# Fitting a helical minibinder to the strands of a thioredoxin peroxidase

The chemical problem at this site is that greasy side chains, charged groups and exposed backbone lie side by side, on a few β-strands and the loops and helices around them. A binder has to cover the nonpolar parts while giving the polar ones something in return for the water they lose. The target is a thioredoxin peroxidase from the yeast family Debaryomycetaceae, and the binder is a 76-residue helical minibinder.

Target sequence: MTDGKFPTNIEPKYIPYSKDHASLTACANPIPLDLKSLFPNNTVVVTAVPGAFTPTCTEQHIPDYLKHLKDFKDKGVKKIIVLSANDPFVMAAWAKALGYTDEENYVIFATDPNASISKELGDGFVADLTSAGMGLRLQRYASIVVNGEITYLETEDSLGFSEISSAETILKRIHN

Starting binder: SEEEKEAIRKEIKAKIKASQRPARKAYRKSLDELEKKLGEDATNEQVAKIFRKAMKPYRKAMRALKKEKREALAAV

Folding the sequences together gives this model.
């Protein structure tokens, strides 16, 4: 954890949505998300999940955020970043499966490469699910980053979804 | 032995995780107090300062525990 700033030297990877690649089986190449360009003068929400397509993430956590997009925009949130240890191709397919098809890419479904960003936040932000056959994953967490500085960072103590990572809590914790 | 090394890694990892908990509690307490006093007048800059200050003991503990881990592993 770097002096209250969100890590920027490790770039998440993602595949932007485009109508040219709308099919679930169509793929573009992953690109880096340049956090050093994104964070200055912006409010960015980050939420991490243990895995794309898994029940809690797919049925509760991310749908909770997707139904509040107008509220996030009204609060001045520039982007919402959904992080997972899954590769960018899985993340792009998951976004489509959730019905998120926005060419503005307001919500960015991104890979935390080797869980490296989450490791820098602290050991509680990584979930080792190798005994379950799922490998190294991210814990469920949420963060608010304002002009590159962390104003909220909380992780679940279990794999469950609670108010601490919910969209409603994040919206309440955004200040002026 | 490798068993001894793994026990050291597990112990240090648990200590690092345990040191985060007081910092998270201090952060939440300070944030709740700020919001109680200022409500909608609380600013993101004030909140960022609270977070940074609350996490300082954890960052110090993390550096010390990583050094302890390195030294303990070298002694095995």
């Amino acid at each position: 954890m770097t002096d209250g700033k969100f890590p920027t030297n490790i770039e998440p990877k993602y595949i932007p949505y485009s109508k040219d690649h709308a099919s679930l089986t169509a793929c573009a190449n992953p690109i880096p998300l340049d956090l050093k360009s994104l964070f200055p003068n912006n409010t960015v929400v980050v939420t991490a999940v243990p895995g794309a397509f898994t029940p809690t993430c797919t049925e509760q956590h991310i749908p909770d955020y997707l139904k509040h997009l107008k509220d996030f925009k009204d609060k001045g949130v520039k982007k919402i970043i959904v992080l997972s240890a899954n590769d960018p191709f899985v993340m792009a397919a998951w976004a489509k499966a959730l019905g998120y098809t926005d060419e503005e890419n307001y919500v960015i479904f991104a890979t935390d490469p080797n869980a490296s960003i989450s490791k820098e936040l602290g050991d509680g932000f990584v979930a080792d699910l190798t005994s379950a056959g799922m490998g190294l994953r991210l814990q469920r967490y949420a963060s608010i980053v304002v002009n590159g500085e962390i104003t909220y960072l909380e992780t679940e103590d279990s794999l469950g979804f609670s108010e601490i990572s919910s969209a409603e809590t994040i919206l309440k914790r955004i200040h002026n | 032995s490798e068993e001894e090394k793994e026990a050291i890694r597990k112990e240090i990892k648990a200590k690092i995780k345990a040191s985060q908990r007081p910092a998270r509690k201090a952060y939440r307490k300070s944030l709740d107090e700020l919001e109680k006093k200022l409500g909608e007048d609380a600013t993101n800059e004030q909140v960022a300062k609270i977070f940074r200050k609350a996490m300082k003991p954890y960052r110090k503990a993390m550096r010390a525990l990583k050094k302890e881990k390195r030294e303990a592993l070298a002694a095995v």

All the structures here are computer predictions, and the outcomes are computed from their interfaces rather than measured. Each variant is built on and compared with the current lead, which at first is the starting binder.

## F51Y

If F51Y is introduced, the predicted verdict for binding is impairment. Phe51, on binder helix 2, rests against the target's Gly4, Ile150 and Leu153. Tyrosine adds only a hydroxyl, yet the variant has no reliable bound arrangement. One possibility is that, in this version of the binder, the hydroxyl is buried without a partner. Phe51 stays.

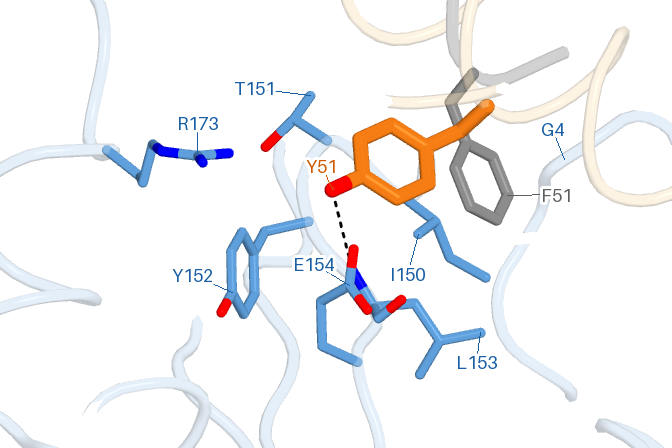
F51Y near the target's Gly4, Ile150 and Leu153, with the old side chain in gray, the new one in orange and target residues in blue. The close-ups each come from a single predicted structure, whose polar contacts are dashed; the text goes by what most predictions agree on, which may be fewer bonds.

## I16M, L31F, V47G and K66T

Put simply, I16M, L31F, V47G and K66T together are predicted to make this binder stick less tightly. In the current lead, Leu31 on helix 1 leans on the target's Arg173, and Val47 on helix 2 meets its Thr151 and His175. Binder Ile16 only grazes target Asp123, and binder Lys66 has no lasting contact.

The variant cannot be placed with confidence. Glycine removes a packing side chain and tends to destabilize helices, which makes V47G a suspect, but the four effects cannot be separated. The set is dropped.

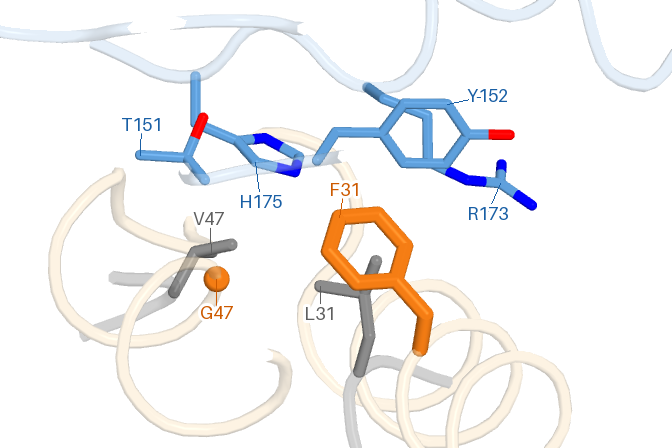
L31F and V47G with the target's Thr151, Tyr152, Arg173 and His175.

## N44T

Should N44T be made, recognition of the target is expected to deteriorate. Asn44, on binder helix 2, nestles against the target's Val146, His175 and Asn176. It hydrogen-bonds to the backbone of His175, and its own backbone bonds to that of Asn176. Threonine branches close to the main chain and lacks the amide, so it may fit this tail poorly, though the model is too uncertain to show how. Asn44 is retained.

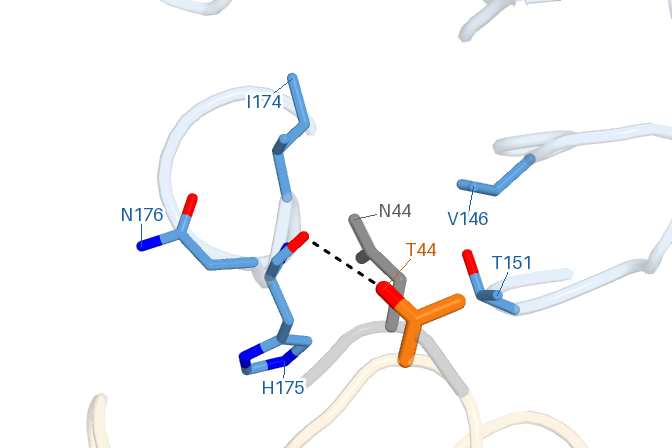
N44T beside the target's Val146, His175 and Asn176.

## M55K

Against the current lead, M55K likely loses on predicted binding, and by a wide margin. Met55 on binder helix 2 lies against the target's Met1, a pairing of flexible nonpolar side chains. Lysine has similar reach but ends in a charge, which is probably costly to shield from water here. No dependable complex emerges, and the methionine stays.

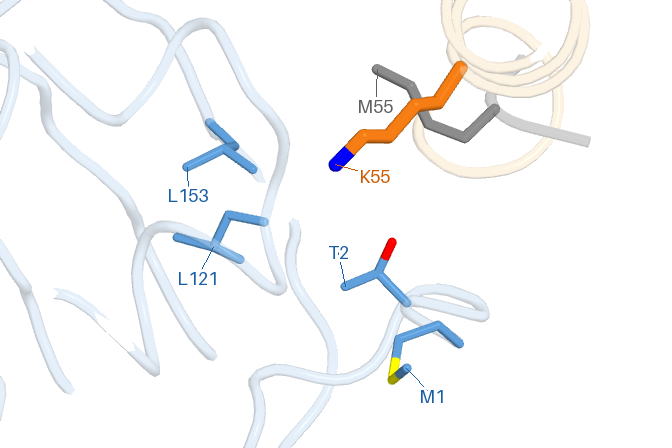
M55K with the target's Met1, Thr2, Leu121 and Leu153.

## I16M

In the I16M variant, the modelled interaction with the target is strengthened. Both isoleucine and methionine at this helix 1 position merely brush the target's Asp123, so the contacts do not explain the gain. I16M joins the current lead. It was also part of the rejected set of four, which shows that a losing combination can hide a useful replacement.

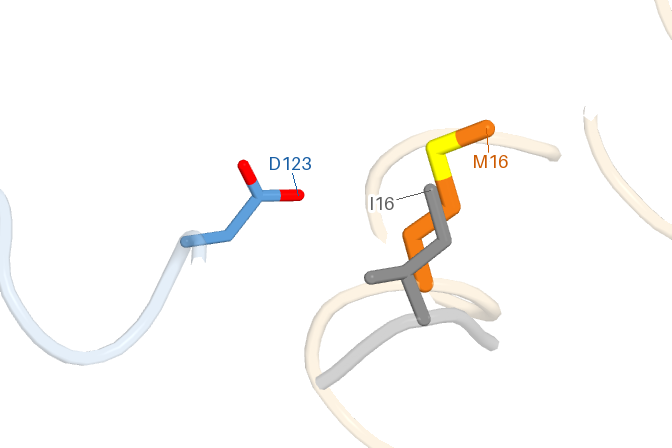
I16M next to the target's Asp123.

## D32E

With D32E introduced, the computed verdict is weaker binding. Asp32 on binder helix 1 forms a salt bridge with the target's Arg173, whereas Glu32 finds no stable partner. Elsewhere, binder Gln20 loses its hydrogen bond to the backbone of target Leu121, and binder Phe51 loses a contact with target Met1. The charge is unchanged, so the extra methylene presumably puts the carboxylate out of position. Asp32 remains.

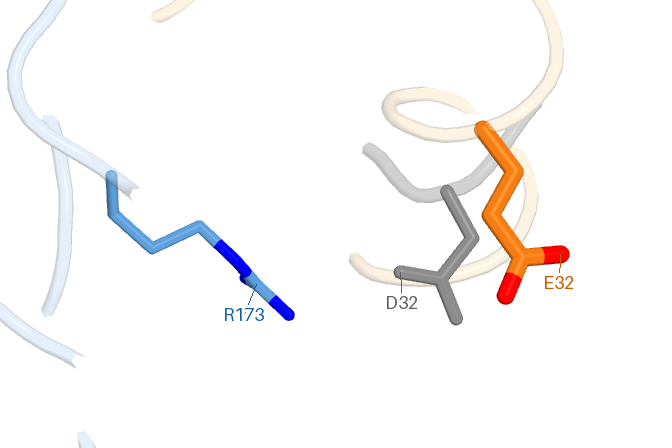
D32E and the target's Arg173.

## V47A

In short, V47A is predicted to make the binder hold the target more tightly. Valine at this helix 2 position touches the target's Thr151 and His175, while alanine keeps only Thr151.

The contacts also shift further away. Binder Arg24 now packs against target Thr155, binder Leu31 reaches target Tyr152, and binder Tyr27 moves its hydrogen bond from the target backbone at Thr151 to Leu153. The binder's Gln20 and Ala48 let go of target Leu121 and Glu149, respectively. A small, helix-friendly side chain may let both helices settle differently on the strands. V47A is carried forward.

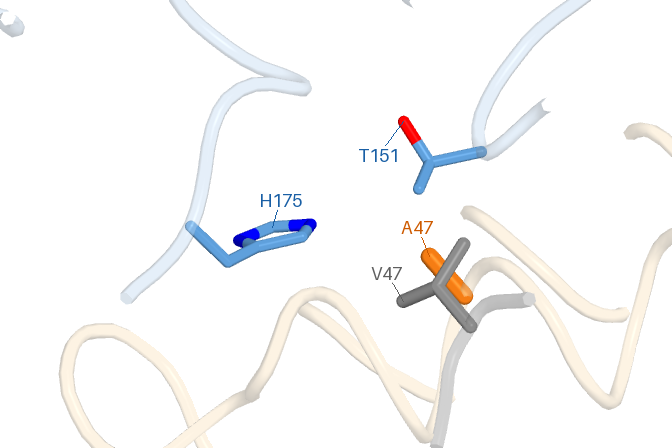
V47A with the target's Thr151 and His175.

## F51Y with Met16 and Ala47 in place

Should F51Y be made in this newer background, predicted recognition deteriorates sharply. Binder Phe51 still sits on the target's Gly4, Ile150 and Leu153, and the tyrosine variant again lacks a trustworthy placement. The replacements adopted so far apparently do not help accommodate the hydroxyl, so the current lead is unchanged.

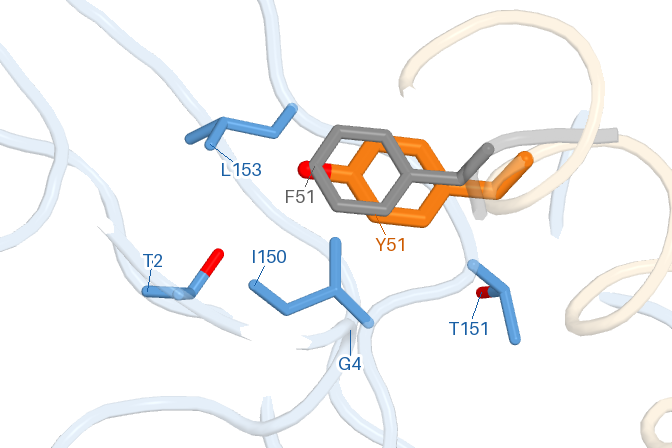
F51Y among the target's Thr2, Gly4, Ile150, Thr151 and Leu153.

## E35W

Compared with the current lead, E35W likely loses heavily on computed binding. Glu35 on binder helix 1 makes a salt bridge with the target's Arg173 and touches its Lys172 and His175. Tryptophan lies against Arg173 and His175 but cannot supply the negative charge.

Binder Arg28 gains a hydrogen bond to the backbone of target Thr155 and a salt bridge with target Asp157. Meanwhile, binder Arg24 loses its bond to Thr155 and binder Leu31 comes off Arg173. The lost charge pair and the added bulk probably outweigh the new contacts, and Glu35 stays.

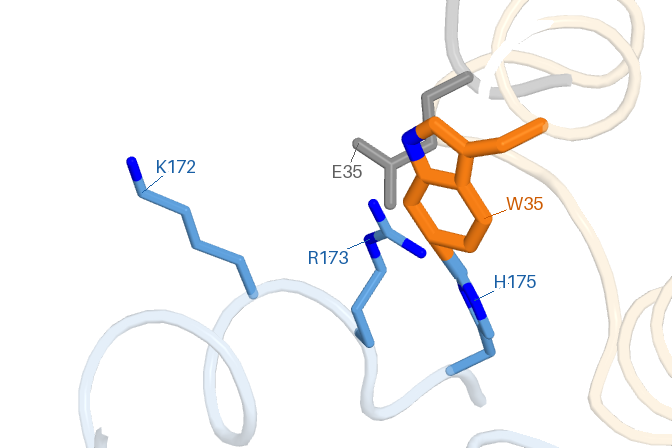
E35W with the target's Lys172, Arg173 and His175, the old binder overlaid on the new pose.

## R28Y

In the R28Y variant, the predicted interaction is greatly weakened. Arg28 on binder helix 1 lies along the target's Glu154 and pairs with its charge. Tyrosine could offer packing but no salt bridge, a plausible cause of the loss, although the variant's position is too uncertain to confirm it. Arg28 is kept.

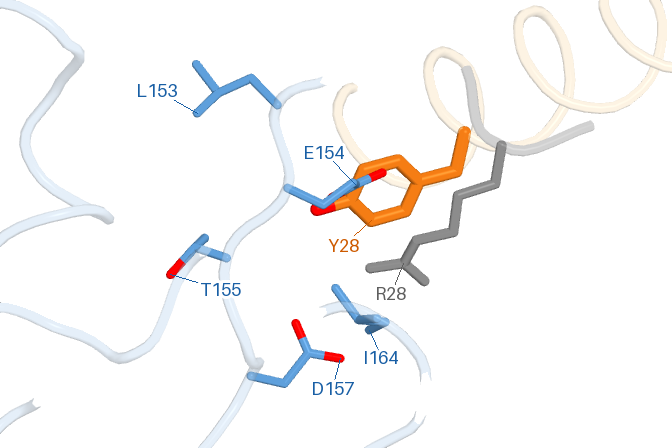
R28Y overlaid on the earlier design's pose, near the target's Glu154, Thr155 and Asp157.

## K17I, L31R, F51Y and M62V

If K17I, L31R, F51Y and M62V are introduced together, the predicted verdict for binding is improvement. On binder helix 1, Ile17 rests against the target's Asp123, where lysine had no steady hold. Arg31 keeps leucine's contacts with target Tyr152 and Arg173 and adds packing and a salt bridge with target Glu154, at the price of sitting near Arg173's like charge.

On helix 2, Tyr51 occupies phenylalanine's patch on target Gly4, Ile150 and Leu153, and position 62 has no consistent contact before or after. Binder Arg59 gains a salt bridge with target Asp3, while the binder's Arg24 and Glu35 stop packing against target Thr155 and His175, respectively.

All four replacements enter the current lead, and none can take the credit alone. Tyr51 evidently can fit in this context, but it may be merely tolerated.

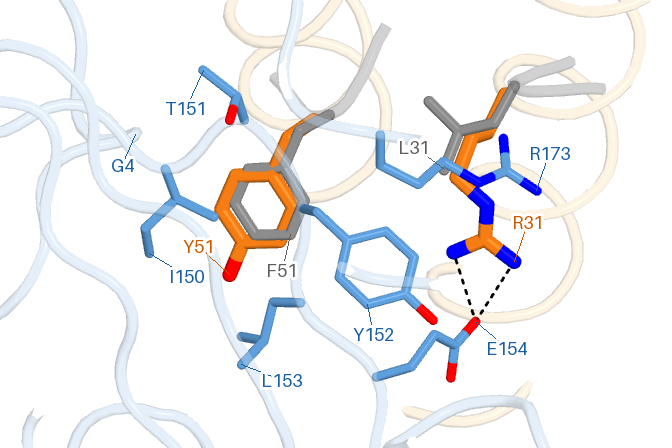
L31R and F51Y with the target's Gly4, Ile150, Tyr152, Leu153, Glu154 and Arg173.

## R52Y

Put simply, R52Y is expected to leave the binder sticking about as well as before. Arg52 on binder helix 2 touches the target's Gly4 and forms a salt bridge with its Glu149, and tyrosine trades these for packing against target Asp3. Either the new contact compensates or that salt bridge contributes little. With no clear gain, Arg52 stays.

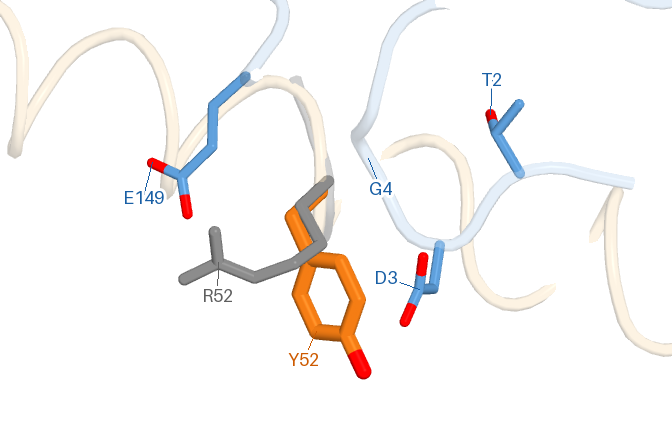
R52Y near the target's Asp3, Gly4 and Glu149.

## Y27L

Should Y27L be made, modelled recognition of the target worsens. Tyr27 on binder helix 1 hydrogen-bonds to the backbone of target Leu153 and leans on target Glu154. Leucine only skims those residues, and binder Arg52 also slips off target Gly4. The position seems to need tyrosine's reach and hydroxyl, and Tyr27 is retained.

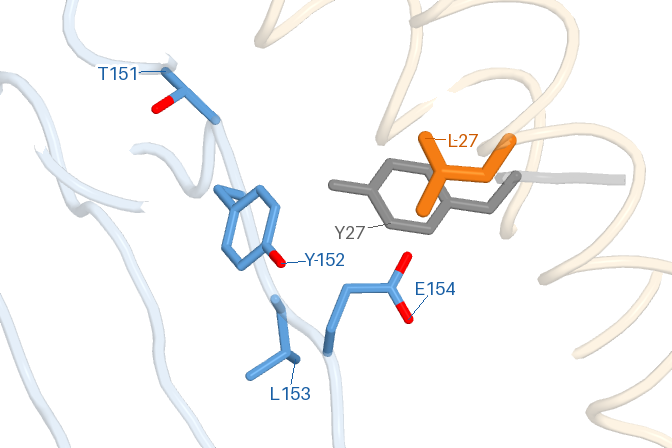
Y27L beside the target strand from Thr151 to Glu154.

## R24P

Against the current lead, R24P likely falls far behind in predicted binding. Arg24 on binder helix 1 forms salt bridges with the target's Glu154 and Asp157 and hydrogen-bonds to the backbone of its Thr155. Proline keeps none of this, and the bridge from binder Arg59 to target Asp3 also disappears. Because proline lacks the backbone NH that a helix relies on, distortion may add to the damage. Arg24 stays.

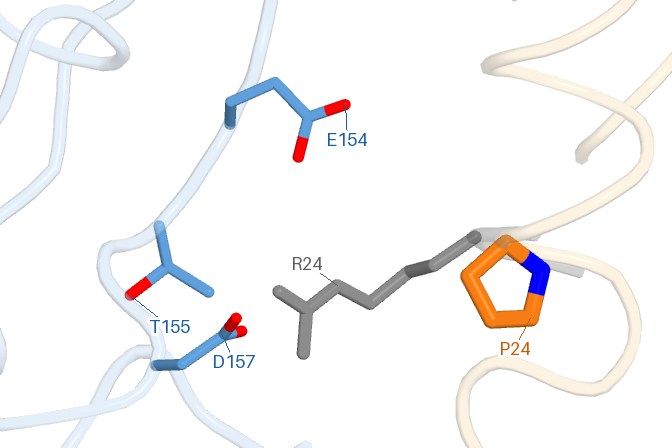
R24P with the target's Glu154, Thr155 and Asp157.

## R59F

In the R59F variant, the computed interaction is strengthened. Arg59 on binder helix 2 both touches the target's Asp3 and pairs with its charge. Phenylalanine gives up the salt bridge but covers Asp3 and the neighbouring Gly4, perhaps because a flat ring suits the accessible backbone around a glycine.

Binder Gln20 now packs against target Gly122 and Asp123 and hydrogen-bonds to the latter's backbone, while binder Arg52 leaves Gly4. R59F is adopted.

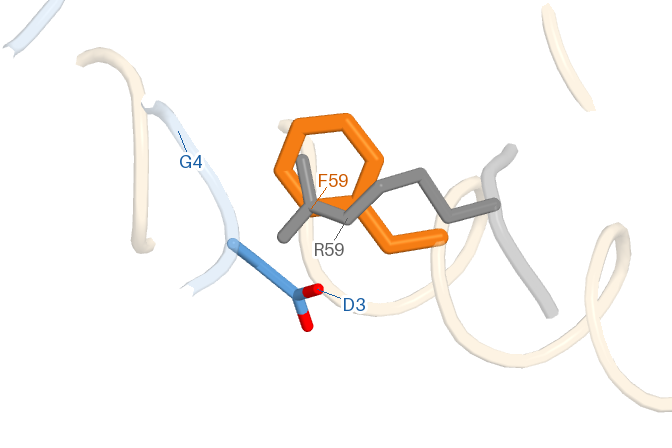
R59F against the target's Asp3 and Gly4.

## What this target wants from a binder

The best design carries I16M, K17I, L31R, V47A, F51Y, R59F and M62V. It is predicted to bind far better than the starting binder, and its interface is modelled with confidence.

Final binder: SEEEKEAIRKEIKAKMIASQRPARKAYRKSRDELEKKLGEDATNEQAAKIYRKAMKPYFKAVRALKKEKREALAAV

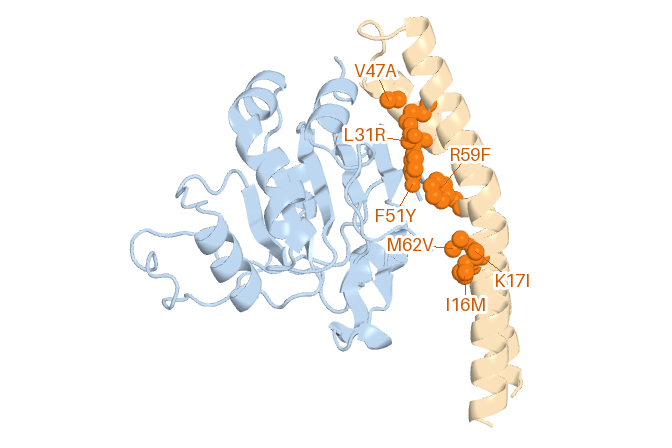
The whole final complex, with the target in pale blue, the binder in pale orange and side chains that differ from the start as orange spheres.

On binder helix 1, the predictions favor long polar side chains that match the target's charges and backbone. Arg24, Arg28 and Arg31 converge on target Glu154, Arg24 and Tyr27 hydrogen-bond to the backbone of target Leu153, and Glu35 pairs with target Arg173. Toward the helix's start, Ile17 and Gln20 meet target Asp123, and methionine is preferred to isoleucine at 16 for no evident reason.

On helix 2, they mainly favor fit. That means asparagine at 44 for the target's C-terminal backbone, a small alanine at 47 against its Thr151, and nonpolar methionine at 55. Aromatic rings suit position 51, over target Ile150 and Leu153, and position 59, over target Asp3 and Gly4. The salt bridges from binder positions 52 and 59 appear dispensable.

The predictions argue against proline at 24, leucine at 27, aromatic replacements for the charges at 28 and 35, a longer acid at 32, threonine at 44 and lysine at 55. Glycine at 47 is suspect but untested alone. At 51 they favor phenylalanine as the safer ring, since tyrosine is accommodated only alongside K17I, L31R and M62V.